Scientist: The target is the bacterial UPF0237 protein UC3_00833: MRGILTVVGKDKVGIIAGVSQELAALNLNILDVSQTIMDNYFTMMMVLSLEKSTVSFEEIREKLNVLGQSLGVTIHIQNEEIFNTMHKL

The starting nanobody, numbered sequentially along its chain, is: QLQLQESGPGLVKPSETLSLTCTVSGGSVSGVVDVDSWIRQPPGKGLEWIGHILGGVITLYNPSLENRVTISVDTSKNQFSLKLSSVTAADTAVYYCARVQIDPDEPTEEAYRGQGTLVTVSS

Here is the predicted structure of the unmutated complex.
């Protein structure tokens, strides 16, 4: 099971460090990273392995949301099954 | 609200390039960042993520496909596209486009998905 992590927000010191520490605490392995500054926003995407997680995907999502609030960025995580539950018009 | 619609050929010959376009109708909200995605579902299988493009700039592809995939954005047409080269029968699937709008200042996001389009790879 893979997750796609997106981080967007005002650039500041400690974003990558804070995200990486939380991922390690959740036992989520980083498989790929792409990061840049876009129009004064920090933007980053990661591919994560969720296979060794000790908690549910919903708990992962909630913990990353809380982390985003403490870091002052928005953190969004998706897995492949989210598209079955997305709203459509 | 946004509406997403996939378009492109429903039949592609082996070894050729599959090319799809997602057209987004409706206005963009200022100050959000778009994550544009392509996903597919082969017959009798689960969903497979193909790739994302964040803000028209950062691409991230499924490693199993990355040598054959290109995702691009045309902001002037409010469209984003998928090209998958050197296709085989294994690439037959329903293809979906999706957009997640992320507000960098608020912990909220809006998610939109197209209806899906079947692409068959066959001689």
């Amino acid at each position: 099971m893979r997750g796609i992590l997106t981080v967007v927000g005002k650039d500041k010191v400690g974003i990558i460090a804070g995200v990486s520490q939380e991922l390690a605490a959740l036992n989520l392995n980083i498989l790929d990273v792409s990061q840049t500054i876009m129009d004064n926003y920090f933007t980053m995407m990661m591919v994560l392995s969720l296979e060794k997680s000790t908690v549910s995907f919903e708990e992962i999502r909630e913990k990353l949301n809380v982390l985003g609030q403490s870091l002052g960025v928005t953190i969004h995580i998706q897995n492949e099954e989210i598209f079955n539950t997305m709203h459509k018009l | 609200q946004l509406q997403l619609q996939e378009s492109g050929p429903g039949l592609v010959k082996p070894s050729e390039t599959l090319s799809l376009t997602c057209t987004v109708s409706g206005g963009s909200v200022s100050g959000v960042v778009d994550v544009d995605s392509w996903i597919r579902q082969p017959p009798g299988k689960g969903l497979e993520w193909i790739g994302h493009i964040l803000g028209g700039v950062i691409t991230l592809y499924n490693p199993s496909l990355e040598n054959r995939v290109t995702i691009s954005v045309d902001t002037s047409k409010n469209q984003f596209s998928l090209k998958l080269s050197s296709v085989t029968a294994a690439d037959t699937a329903v293809y979906y486009c999706a957009r997640v709008q992320i507000d960098p200042d608020e912990p909220t996001e809006e998610a939109y998905r197209g209806q899906g389009t079947l692409v068959t790879v066959s001689s």

All structures and binding effects discussed here are predicted by computation rather than measured in a laboratory.

What happens in the first trial, with L54I/Q101E in the binder's CDR2 and CDR3?

Colleague: The pair comes out behind in the prediction. Binder Leu54 originally rests against target Thr6, Thr43 and Met45, while Gln101 has no stable contact. The variant cannot be placed reliably on the target, so contacts cannot explain the loss. The starting sequence remains the working design.

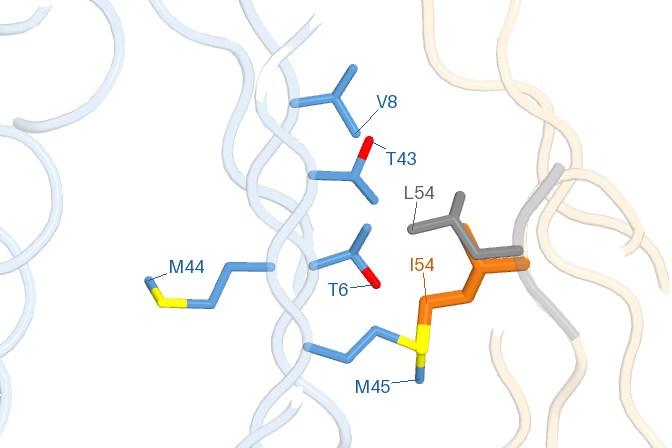
L54I near target Thr6, Thr43 and Met45, with the old side chain gray, the new one orange and target residues blue. The close-ups each come from a single predicted structure, whose polar contacts are dashed; the text follows the consensus of the predictions, so the two can differ.

Scientist: What about E109D/A111E, both in CDR3?

Colleague: Computed binding goes up, and both mutations join the working design. The shorter Asp109 keeps the hydrogen bond to target His76 and adds a salt bridge to Arg61. Glu111 retains alanine's contact with target Met86 and also bonds to His76. These links may outweigh a lost bond between binder His52 and target Gln78, though neither mutation can be credited alone.

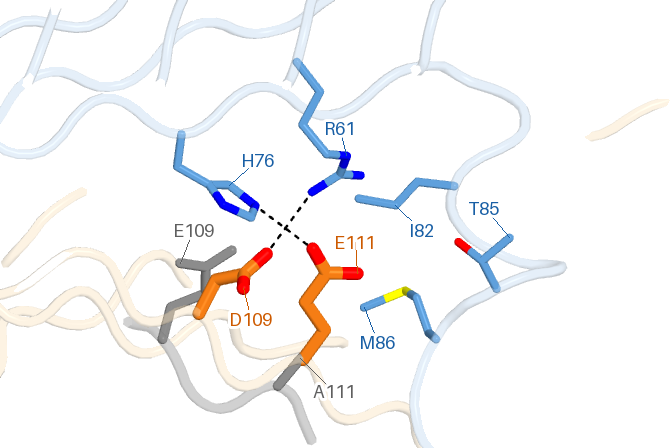
E109D/A111E with target Arg61, His76 and Met86.

Scientist: How does I58T in CDR2 fare?

Colleague: It falls behind in the prediction, so Ile58 stays. Isoleucine covers target Ser34, Gln35, Thr36, Thr43 and Met45, whereas threonine misses Gln35 and Thr43. A smaller, more polar side chain probably fills this strand surface less well.

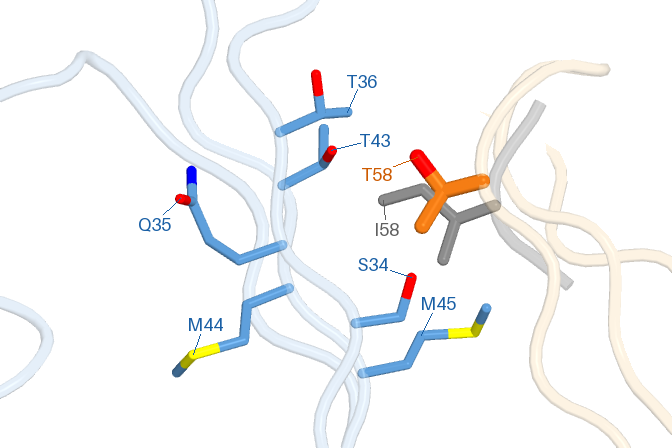
I58T beside target Ser34, Gln35, Thr36 and Thr43.

Scientist: And L54I/V57E in the same loop?

Colleague: Computed binding goes down, and neither is kept. Ile54 holds target Thr43 and Met45 but loses Thr6. Glu57 only grazes target Met38, where valine made a hydrophobic contact. Altered branching or a charge beside methionine could be responsible.

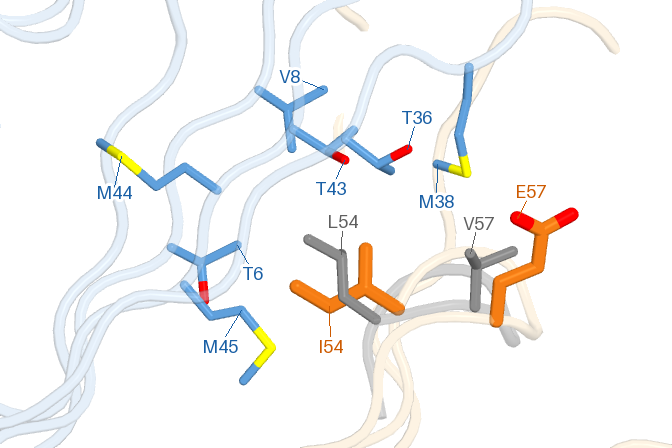
L54I/V57E with target Thr6, Met38, Thr43 and Met45.

Scientist: What does E111L do in CDR3?

Colleague: It comes out behind the working design in the prediction. Leucine still touches target Met86 but gives up both packing and hydrogen bonding with His76. The site seems to prefer a polar or acidic group, and Glu111 stays.

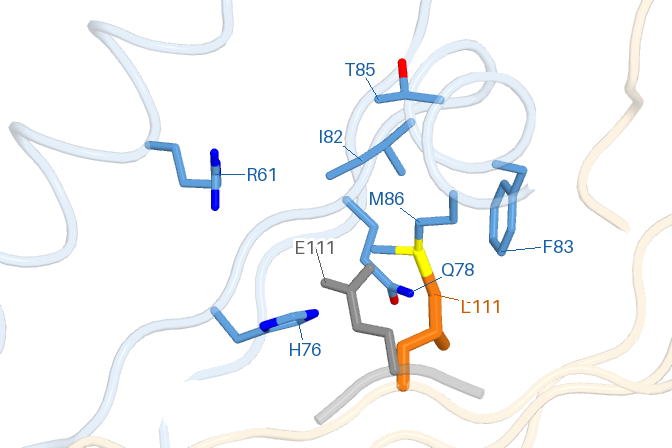
E111L near target His76 and Met86.

Scientist: What about P107N, also in CDR3?

Colleague: That comes out ahead in the prediction and is carried forward. Proline only brushes target Asn65 and Gln69, while asparagine's amide hydrogen-bonds to Thr74. Binder Asp105 also gains a bond to target Tyr41, although binder Asp103 loses its backbone bond to Thr74. Both the polar group and a freer loop may help.

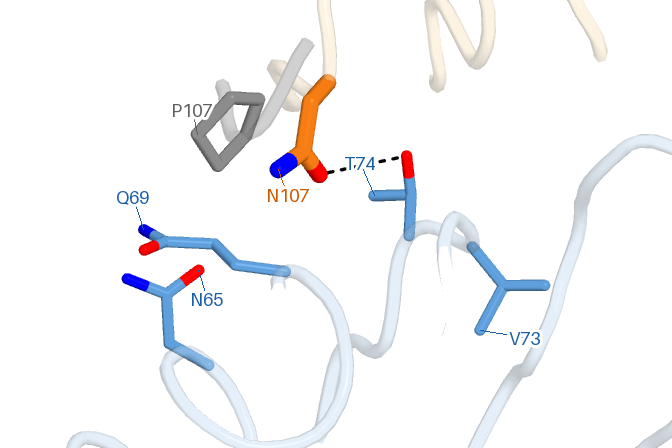
P107N with target Asn65, Gln69 and Thr74.

Scientist: How does the CDR3 pair V100L/D109E do?

Colleague: Computed binding drops, so the pair is set aside. Both longer side chains keep their predecessors' contacts with target His76. Elsewhere, binder Val35 and Leu54 lose target Thr6, and target Met38 exchanges binder Ile58 for Leu54. The added bulk may shift the fit, but the contacts give no clear cause.

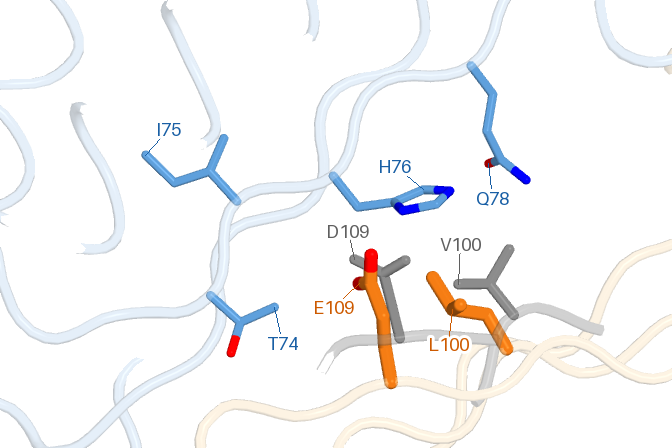
V100L/D109E around target His76.

Scientist: What if the acid at binder position 111 is shortened, with E111D?

Colleague: The prediction is about level, and Glu111 stays. Aspartate loses the hydrogen bond to target His76 and lies against Met86. Since leucine lost that bond too and fared worse, charge or polarity may matter more than the particular bond.

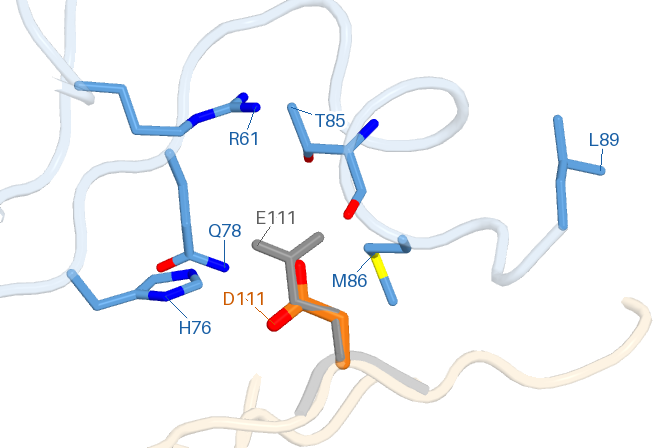
E111D beside target His76 and Met86.

Scientist: And N107L in the same loop?

Colleague: Computed binding goes down, so Asn107 is retained. Leucine meets target Gln69, Gly72 and Val73, but its side chain cannot hydrogen-bond to Thr74. Nonpolar contact appears to be a poor substitute here.

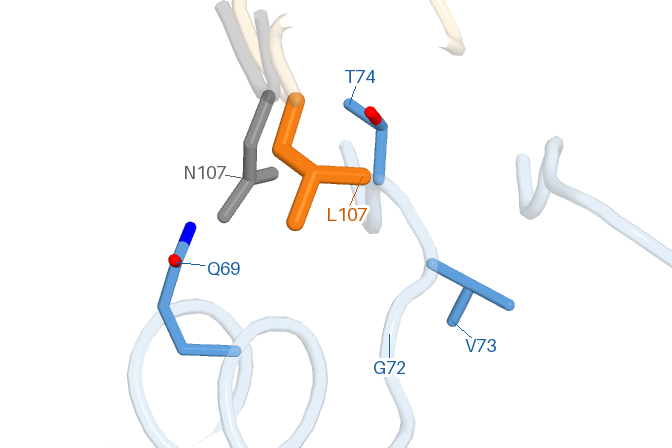
N107L with target Gln69, Gly72, Val73 and Thr74.

Scientist: What comes of I58L/V100L, spanning CDR2 and CDR3?

Colleague: This variant moves ahead in the prediction and becomes the working design. Leu58 keeps target Ser34, Gln35, Thr36 and Met45, while Met38 passes to binder Leu54. Leu100, like valine, sits against target His76. Binder Thr59 gains a backbone hydrogen bond to target Ser34, and binder His52 regains its bond to Gln78, though packing on target Thr6 is lost. CDR2 may be better seated, but neither mutation is tested alone.

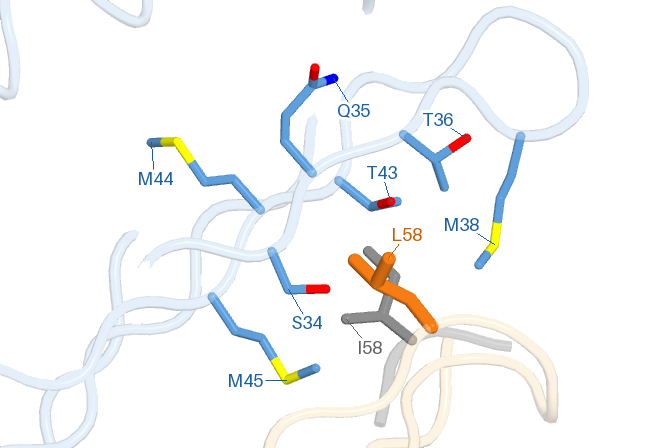
I58L among target Ser34, Gln35, Thr36, Met38 and Met45.

Scientist: How about L58N/N107Q in those two loops?

Colleague: It lands behind in the prediction and is dropped. Asn58 loses target Gln35, and binder Leu54 loses Met38. Gln107 trades the bond to target Thr74 for contact with Gly72 and Val73. This trial alone cannot separate the two effects.

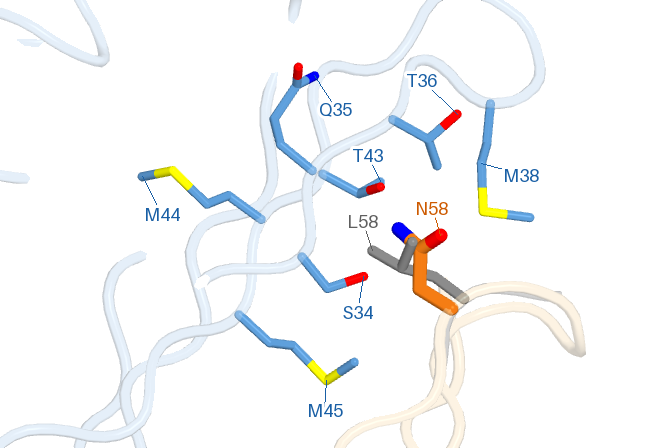
L58N near target Ser34, Gln35, Thr36 and Met45.

Scientist: What does T59Q do in CDR2?

Colleague: Computed binding goes down, so Thr59 stays. Both residues bond to target Ser34 through the backbone, leaving the loss unexplained by contacts. Threonine's preference for an extended backbone is one possible reason.

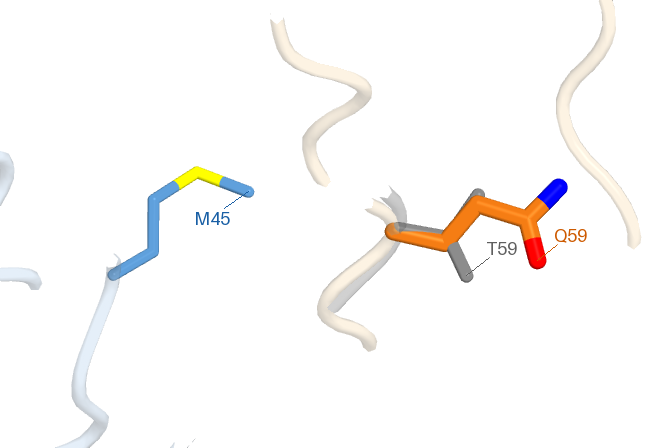
T59Q with target Met45.

Scientist: And combining L54I/N107Q?

Colleague: That comes out far behind in the prediction and is not kept. Ile54 touches the same target residues as leucine: Met38, Thr43 and Met45. Gln107 replaces the bond to target Thr74 with bonds to the backbone of Gly68 and Val73. These contacts don't account for so large a drop.

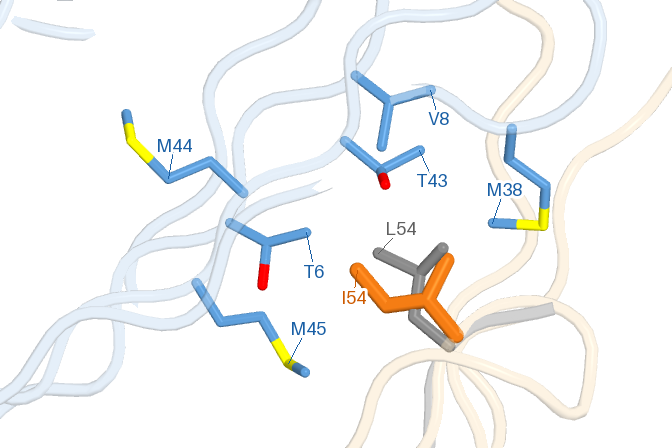
L54I beside target Met38, Thr43 and Met45.

Scientist: What does N107Q do by itself?

Colleague: Computed binding is essentially unchanged, and Asn107 stays. Glutamine again bonds to the backbone of target Gly68 and Val73, apparently compensating for Thr74. That points to L54I and L58N as the likely liabilities in their pairings with N107Q. At binder position 54, isoleucine's branch next to the backbone may fit poorly.

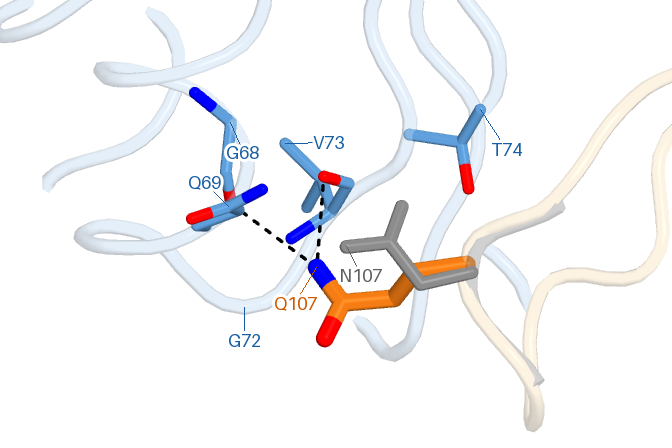
N107Q with target Gly68, Val73 and Thr74.

Scientist: How does L58N/P104W, in CDR2 and CDR3, turn out?

Colleague: Computed binding goes down sharply, and both are discarded. Asn58 hydrogen-bonds to target Ser34 and Thr43 but again loses Gln35. Trp104 adds target Gly9 and Lys10 to proline's contacts with Val8 and Tyr41. However, binder Ile102 loses target Val8, and binder Asn107 loses its Thr74 bond, suggesting that the bulky ring displaces its neighbors.

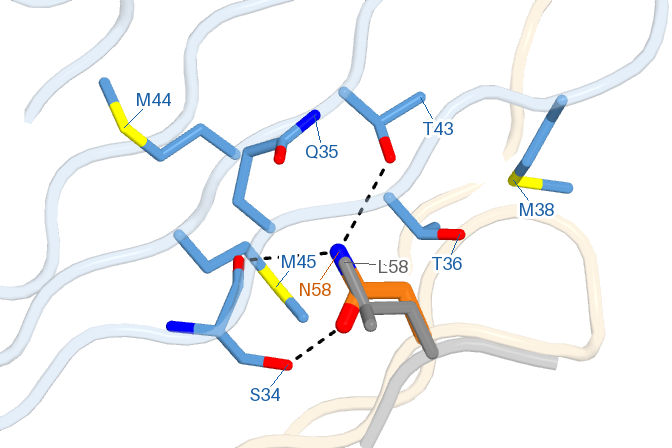
L58N with target Ser34, Gln35 and Thr43.

Scientist: What about H52M/D103H, again across CDR2 and CDR3?

Colleague: The prediction is roughly a tie, so the working design stands. Met52 keeps target Ile4 and Met45 without histidine's bond to Gln78. His103, like aspartate, only skims target Thr74. Unless the mutations offset each other, that Gln78 bond seems dispensable.

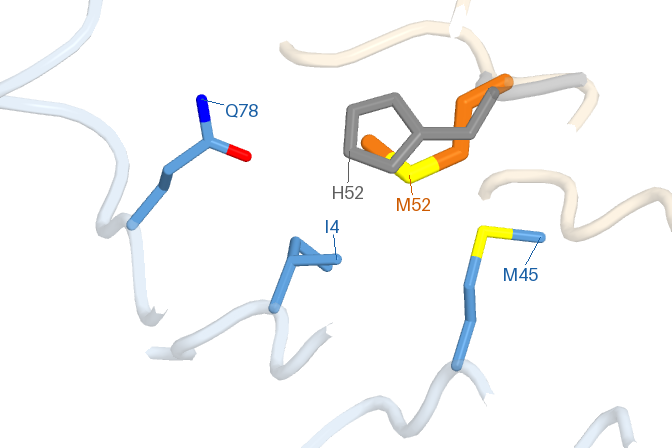
H52M near target Ile4, Met45 and Gln78.

Scientist: And L58V/P104Y?

Colleague: The pair ends up far behind in the prediction and is left out. The shorter Val58 misses target Gln35, and binder Leu54 loses Met38. Tyr104 keeps proline's contacts with target Val8 and Tyr41. Too little reach at 58, too much bulk at 104, or both could explain it.

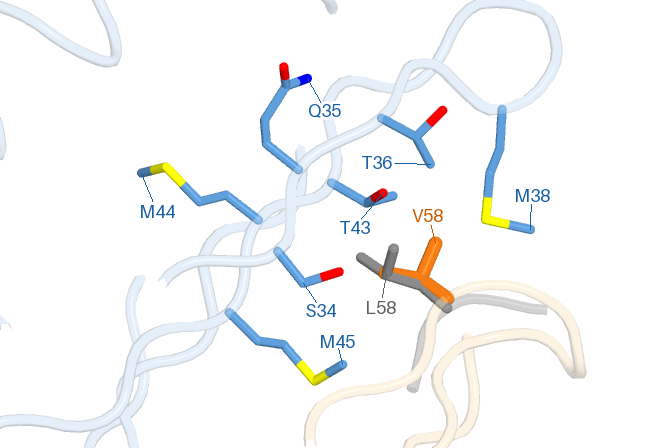
L58V beside target Gln35, Met38 and Met45.

Scientist: What happens with H52Q in CDR2?

Colleague: Computed binding goes up, and Gln52 enters the working design. It keeps target Met45 while losing histidine's contact with Ile4 and bond to Gln78. The contacts don't explain the gain, though a flexible amide may be easier to accommodate than a ring.

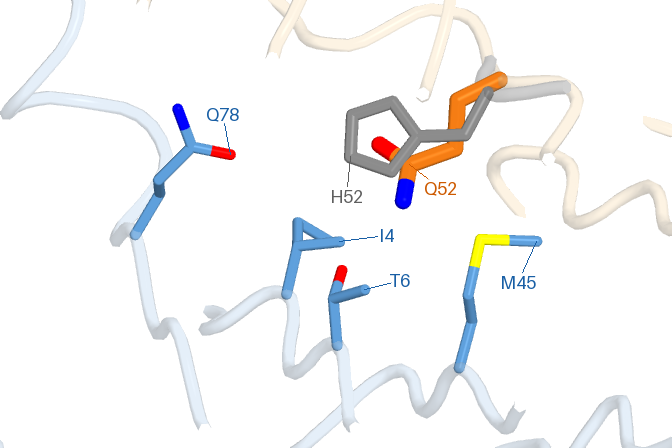
H52Q with target Ile4, Met45 and Gln78.

Scientist: How does P104I in CDR3 compare?

Colleague: It comes out about even in the prediction, so Pro104 stays. Isoleucine keeps target Val8 and Tyr41 and adds Gly9, while binder Asp105 loses its bond to Tyr41. The gain and loss may cancel.

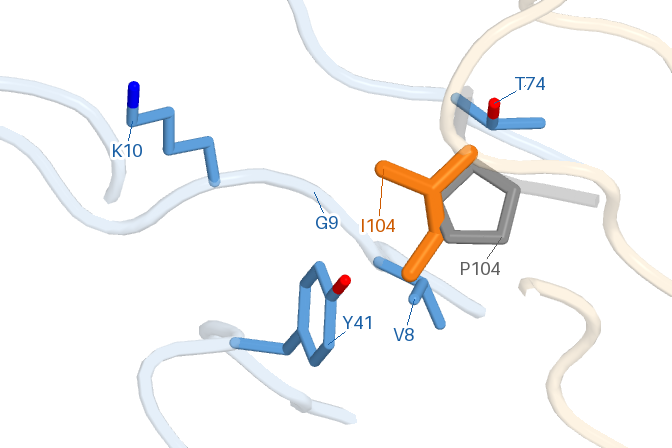
P104I near target Val8, Gly9 and Tyr41.

Scientist: Which design is best overall?

Colleague: The one carrying H52Q/I58L/V100L/P107N/E109D/A111E. It comes out far ahead of the start in the prediction, with a confidently modelled interface. Its sequence is: QLQLQESGPGLVKPSETLSLTCTVSGGSVSGVVDVDSWIRQPPGKGLEWIGQILGGVLTLYNPSLENRVTISVDTSKNQFSLKLSSVTAADTAVYYCARLQIDPDENTDEEYRGQGTLVTVSS

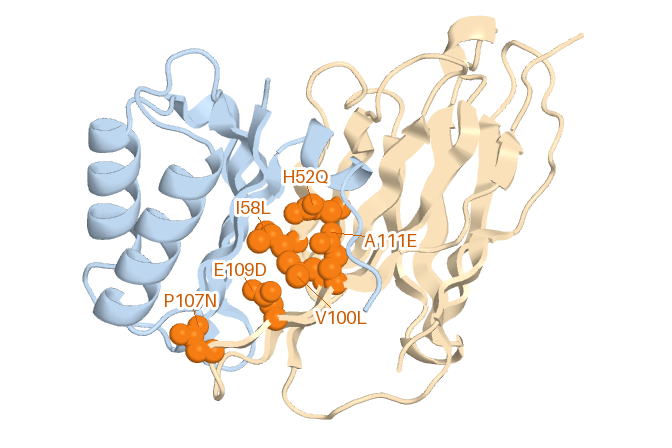
The whole final complex, with the target pale blue, the binder pale orange and side chains that differ from the start as orange spheres.

Scientist: What does this target want from a binder?

Colleague: The predictions favor hydrophobic CDR2 side chains on the target's strands. Binder Leu54, Val57, Leu58 and Leu60 cover the surface around target Met38 and Met45, with Leu58 reaching Gln35. Beside them, glutamine is preferred at binder position 52 and threonine at 59. The binder's framework residues Ile39, Leu47 and Trp49 meet target Phe83, while binder Val33 and Ile102 cover target Val8, although no trial varies these.

In CDR3, the predictions favor proline or isoleucine at 104 against target Val8 and Tyr41, and an amide at 107 that can bond to target Thr74 or nearby backbone. They also favor acidic residues at 109 and 111, which in the final model bond to target His76 and Gln78 respectively.

They argue against leucine at binder positions 107 and 111, glutamine at 59, and small or polar residues at 58. Isoleucine at 54, glutamate at 57 and aromatic rings at 104 also look unfavorable, though that evidence comes only from paired mutations. Throughout, computed binding seems to depend more on suitable shape and polarity than on simply adding contacts.